# Side-chain edits at a nanobody interface with a heptose phosphatase

A helical phenylalanine, with aliphatic residues and a glycine-containing loop nearby, distinguished the site examined on D,D-heptose 1,7-bisphosphate phosphatase from Prochlorococcus. The binder was a 125-residue nanobody. All structures and outcomes described here were computed predictions, not experimental measurements.

Target sequence: MLDNGHHINFFYNNKLFLPKDNKLRPALFLDRDGVIIKEKHFISKATDVELENGINDLIYLANMLQLPIVIITNQSGIARKITKWENYFKVTEKMINLINKDNTIIAIYANGLGTESPNYSWRKPSPSMILNAANYLKLDLSKSLLVGDRLSDLISGFNAGLLNLFHVRTGHGNLEREDVKKFFSKNDHSDLIKIKYINKIGEELFHDLQVLVGQQ

Starting nanobody: QVQLVESGGGSVQAGGSLRLSCAASGTTSGIVIFGWFRQAPGKEREGVAALFRFSGVKYYADSVKGRFTVSLDNAKNTVYLQMNSLKPEDTALYYCAAYKLLEDGPGSYSLKVYWGQGTQVTVSA

In silico complex, binder last:
């Protein structure tokens, strides 16, 4: 099994998996916990998987926009040996089964390493998972977007050069909102990187996504 | 800490070129962004270009897009600004900036900006 610290699911059969013309294209990067599925402490059982409100509508919109989705997740339970990869696979399978089968998810990147392996760690706020996805899946990071609930999600996107970062209050988002604002308010390049503060996945995000992606 | 030393400024006629250099030294491993800024007399400092160290993503102000190019030599810890097709309105004091990600405690992060002393660019008509 994969206990080499990382796991990638590639959805090779998805028509958006790779561009036909080999041109870079935008992507939507999503955290898993608190964004796609409701945050539950060290989730390990498929029966505990519950989708966040609005996520199926977001995925439907991404399909309409031909916008590939990449999931980026820290699996701190695995890093701390509280959960196992077997639990992660069951949770992941349930999550995918709850989502519309015509979704645009092309990959799921999971970091299972802790701070003890800094040279190989994909752990957010490192941009490593996003950088790997951009290289393999032909993604234009300067036109890509990220939705996260934690400061480490947003720093991961920021370090990768994403201009369009969305912070939600779901999951850990409400607790971390002021820390996120504090971190990004001190950036002298504030007019280059735009943070949007929203309560949840819903109409505010859908509107902005249509504007930002539809302008391609 | 981080020290930044700019060089390459000078005087040039409109249509000319200059290449600015910024050598970074000290504890540079945590730098995530290099930036170029400029400040003309009586104006606010403005961003000119930025380079994201790990992705290589680059951003430019609209006023310089297509004329200026930012690049990085990781081996020398030196960021460059190639300025072509210079105009009198490009006349300014040019600053290098480095953005270093700091971990202030578990899950607590801040971004510290280091500045160079600046190098003068003067473009005559």

Numbering ran sequentially along each chain, not by an antibody scheme. Each candidate was built from the current lead, initially the starting nanobody, and compared with it.

## S55V+V57Y

In CDR2, S55 lay against target A160 and hydrogen-bonded to its backbone, while V57 touched target S142. Variant S55V+V57Y was predicted to be strongly affinity-lowering. It yielded no reliable pose. Loss of the serine hydroxyl may have contributed, but the two edits could not be separated.

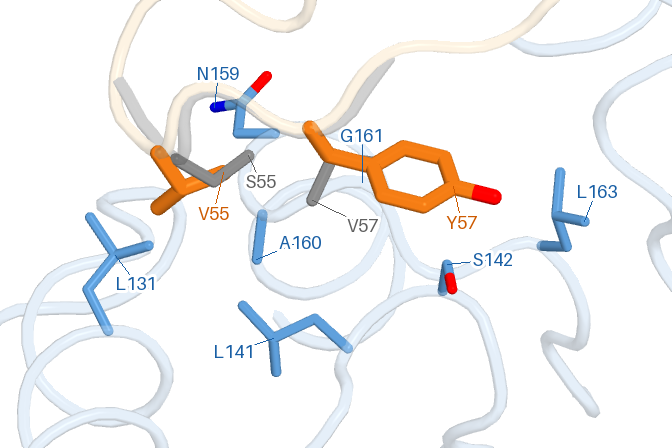
S55V+V57Y is overlaid on the earlier pose near target S142 and A160, with old side chains gray, new ones orange and target residues blue. Each close-up shows one of several predicted models, with close polar atoms joined by dashes; the description keeps to bonds found in a majority of the models.

## V57Q

V57Q put a longer, polar side chain in place of the valine resting on target S142. Engineered into the current lead, it was predicted to loosen binding greatly. Glutamine only grazed target L141, S142 and A160, suggesting that compact valine fitted this loop surface better.

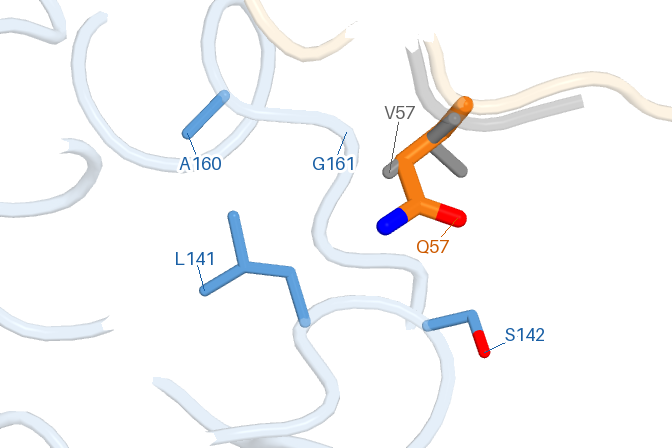
V57Q is shown with target L141, S142 and A160.

## I33W+F52H

I33 in CDR1 contacted target F158, and F52 in CDR2 covered target G161. For I33W+F52H, computed binding was much weaker than in the current lead. W33 and H52 hydrogen-bonded to the backbones of target F158 and N159, respectively, but the pose shifted and binder S55 lost its bond to target A160. The new bonds apparently did not compensate for the rearrangement.

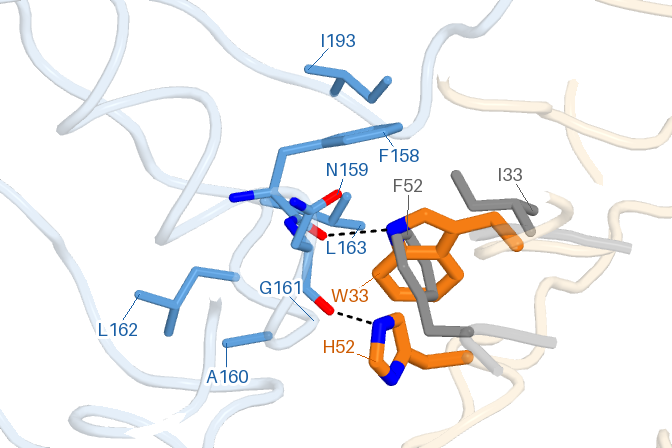
I33W+F52H is shown with target F158, N159 and G161.

## F52L

F52L exchanged the ring over target G161 for a branched aliphatic group. The variant was predicted to lower affinity sharply. Leucine met target F158 and N159 in a shifted pose. Binder E103 gained a salt bridge to target R123, but binder S55 lost its hydrogen bond and binder L111 left target F158. Glycine leaves the backbone exposed, so a flat ring may have seated CDR2 better there.

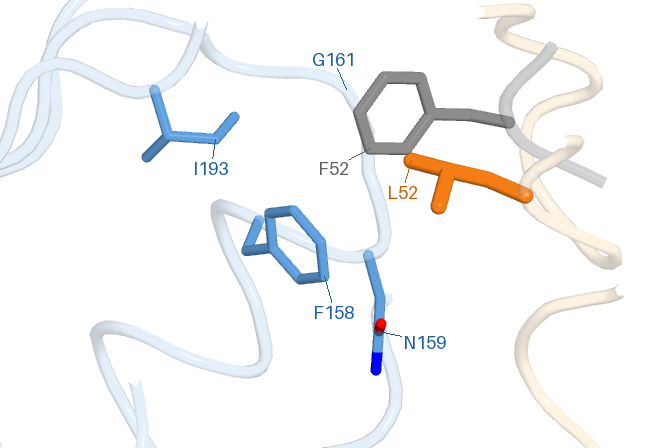
F52L is shown with target F158, N159 and G161.

## A50L+Y109W

A50 in CDR2 scarcely reached target L192, whereas Y109 in CDR3 lay among target P125, L151, I155 and F183. Introduced together, A50L+Y109W tightened predicted binding, and the candidate became the current lead. W109 kept the tyrosine's partners and added target S152, while L50 made no persistent contact. The larger indole plausibly filled this mostly hydrophobic patch better, although neither edit was tested alone.

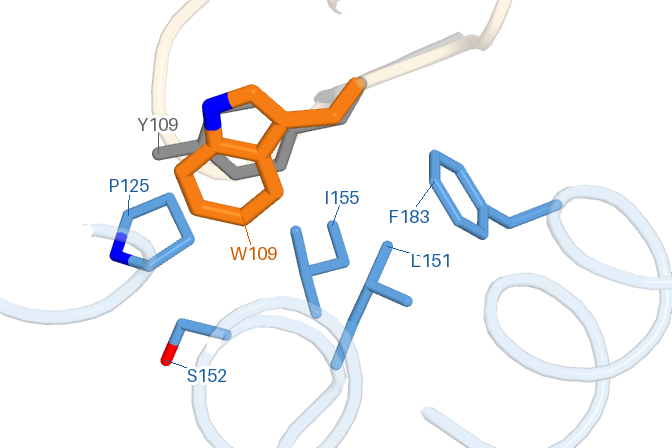
Y109W is shown with target P125, L151, S152, I155 and F183.

## Y99F

Y99F removed the hydroxyl from a CDR3 ring adjoining target H189. Computed binding was essentially unchanged, and the edit was not kept. Phenylalanine touched target D188 and H189, suggesting that the ring mattered more than its hydroxyl.

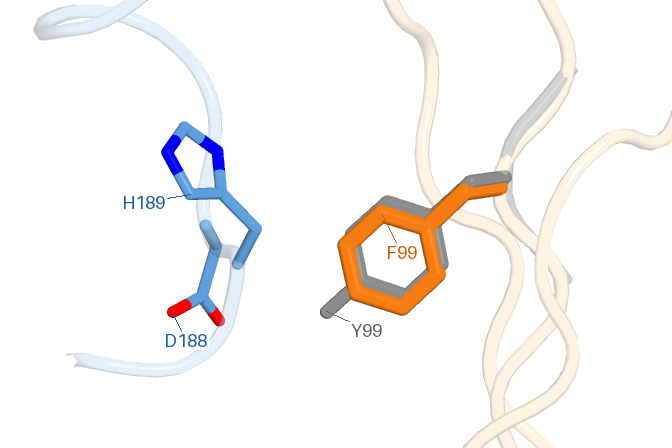
Y99F is shown with target D188 and H189.

## S55M

S55M replaced the serine bonded to the target A160 backbone with a long thioether. The prediction marked this variant as strongly affinity-lowering. No dependable pose emerged. Methionine could not reproduce the hydroxyl's bond and may also have been too large.

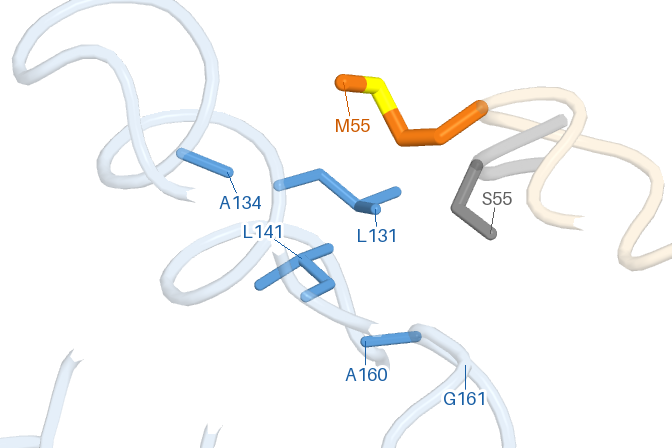
S55M is shown with target L131, L141 and A160.

## L50D

L50D placed a carboxylate where the CDR2 leucine had no lasting target contact. Built into the current lead, it was predicted to loosen binding. Aspartate only brushed target S190 and L192, and may have paid a desolvation cost without finding a charged partner.

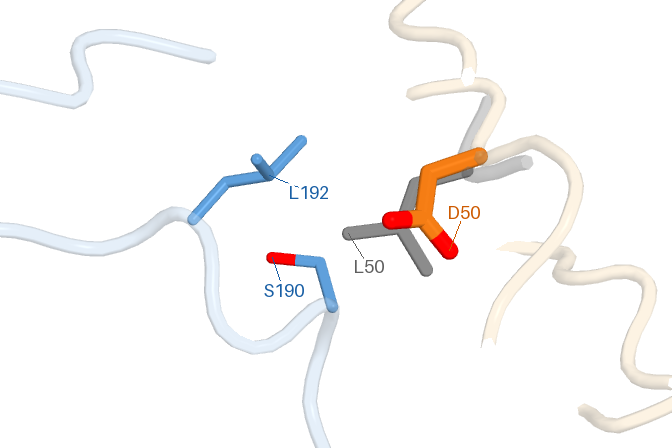
L50D is shown with target S190 and L192.

## F52R

F52R substituted a flexible cation for the ring on target G161. Modelled binding was greatly weakened relative to the current lead. Arginine kept that contact and bonded to the target F158 backbone, but binder S55 and Y59 lost their bonds to the backbones of target A160 and G161. Binder W109 also left target F183. Arginine seemingly disturbed more than it added.

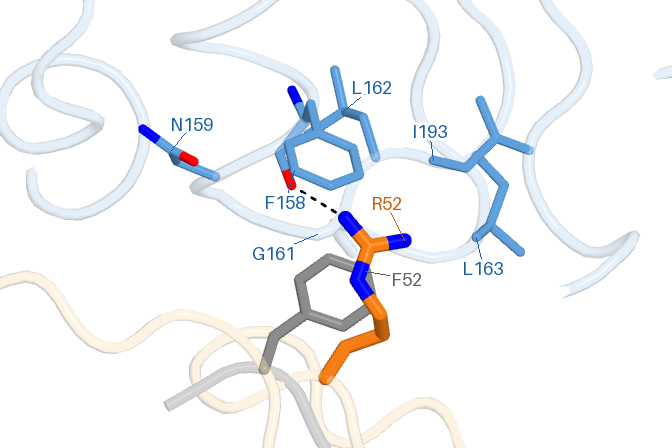
F52R is shown with target F158, G161 and L163.

## S55T

S55T added a methyl group to the serine bonded to target A160. The variant was predicted to reduce affinity severely. It gave no trustworthy pose despite retaining a hydroxyl, which suggested that the position required serine's small size as well.

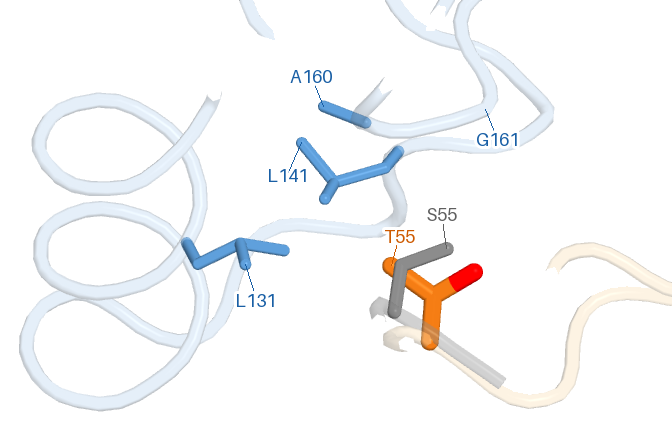
S55T is shown with target L141, A160 and G161.

## V32L+F52M

V32 in CDR1 touched target N159, and F52 rested on target G161. Engineered into the current lead, V32L+F52M loosened predicted binding greatly. Without a reliable pose, contacts could not explain the result, although it echoed the earlier replacements of F52.

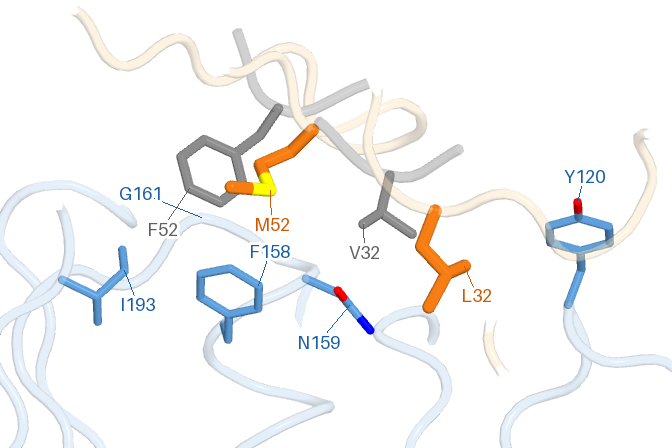
V32L+F52M is shown with target F158, N159 and G161.

## L101V

L101V shortened a CDR3 side chain contacting target I155 and F183. Computed binding improved, and the edit was carried forward. Valine retained only target F183, while binder framework residue F37 gained contact with target S190 and binder L50 with target I193. The smaller residue may have let the nanobody settle closer elsewhere.

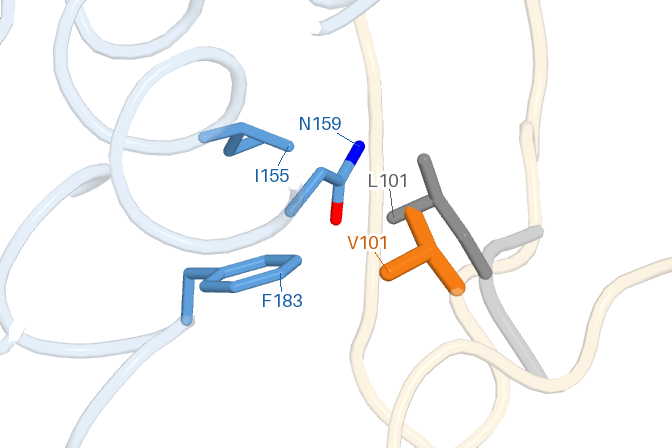
L101V is shown with target I155, N159 and F183.

## I33A

I33A trimmed the CDR1 residue on target F158 to a methyl group. The variant was predicted to be affinity-enhancing and became the current lead. Alanine had no stable target contact, but binder V32 and F52 now reached target F158, and binder L50 gained target L163 while losing target S190. Removing bulk probably let neighbouring side chains close around the target's ring.

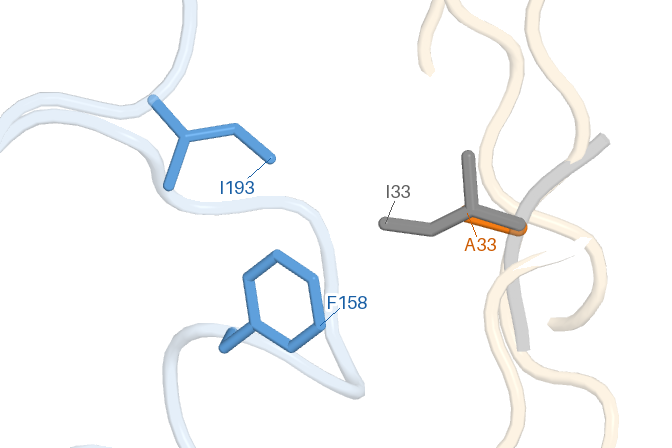
I33A is shown with target F158 and I193.

## L50F+V57Y

In CDR2, L50 now contacted target L163 and I193, and V57 contacted target L141 and S142. Added to the current lead, L50F+V57Y was predicted to loosen binding. Y57 kept valine's partners and bonded to the target L141 backbone, but F50 moved to target L192 and binder F37 lost target S190. Either ring may have been too bulky for the existing fit.

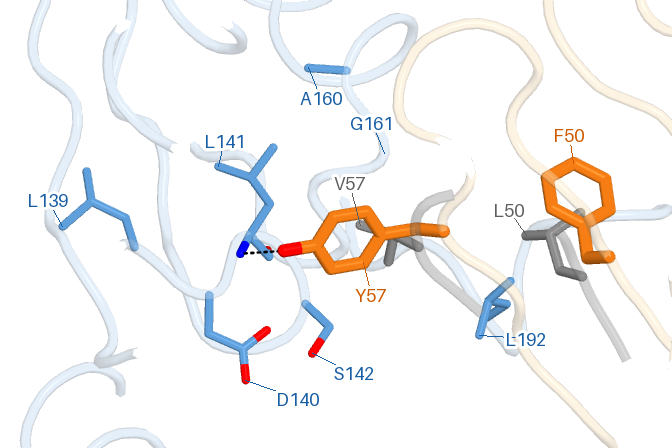
L50F+V57Y is shown with target L141, S142 and L192.

## S110F

S110F enlarged a CDR3 residue that only skimmed target F183. Modelled binding stayed about the same, and serine was retained. Phenylalanine was equally peripheral, although binder V101 gained target I155. This position probably offered little surface to bury.

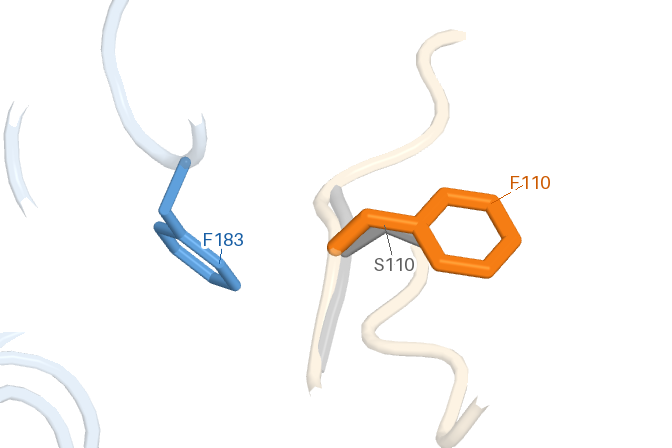
S110F is shown with target F183.

## F52Y+Y59L

In CDR2, F52 contacted target F158, G161 and L163, while Y59 touched target S142 and L163 and bonded to the target G161 backbone. Variant F52Y+Y59L was predicted to be affinity-lowering and was not kept. Y52 lost target L163, which was the only partner L59 retained. The missing hydrogen bond was a plausible cause, but neither edit was isolated.

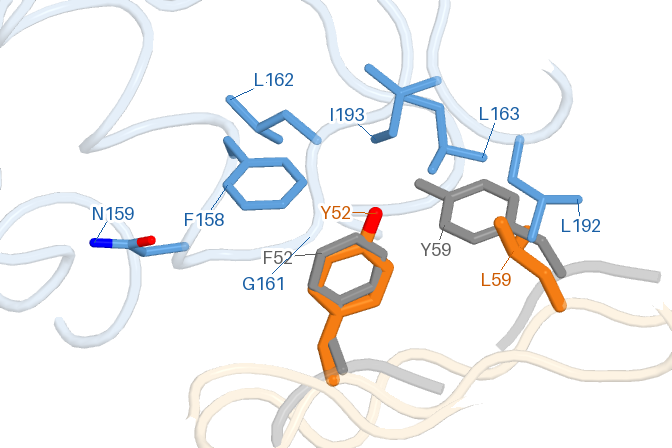
F52Y+Y59L is shown with target F158, G161 and L163.

## I33A+A50L+L101V+Y109W

The best design carried I33A+A50L+L101V+Y109W. Its predicted binding was far better than that of the starting nanobody, and its interface was confidently modelled.

Final nanobody: QVQLVESGGGSVQAGGSLRLSCAASGTTSGIVAFGWFRQAPGKEREGVALLFRFSGVKYYADSVKGRFTVSLDNAKNTVYLQMNSLKPEDTALYYCAAYKVLEDGPGSWSLKVYWGQGTQVTVSA

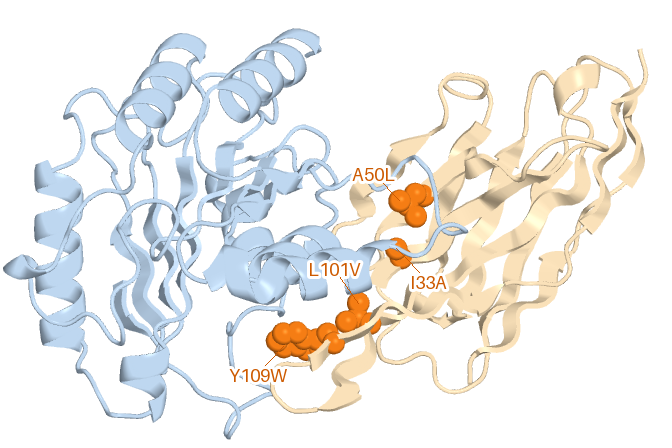
The final complex is shown with the target pale blue, the binder pale orange and the side chains of I33A+A50L+L101V+Y109W as orange spheres.

The predictions favoured a CDR2 fitted to the target's exposed backbone, with serine at 55 bonding to target A160, tyrosine at 59 bonding to target G161, and phenylalanine at 52 covering that glycine. Aliphatic residues supported this arrangement, with binder L50 on target L163 and I193 and binder V57 on target L141 and S142.

In CDR3, they favoured hydrophobic cover for the target's helices. Binder W109, adopted together with L50, spanned target L151, I155 and F183, and binder L111 bridged target F158 and F183. Either tyrosine or phenylalanine served at binder position 99, while smaller side chains were preferred at 33 and 101.

The predictions argued against enlarging binder S55, replacing its F52, or introducing aspartate at 50 or glutamine at 57. Candidates that gained a hydrogen bond or salt bridge while giving up established contacts fared worse, so the favoured course was to preserve the CDR2 backbone bonds and adjust the nonpolar packing around them.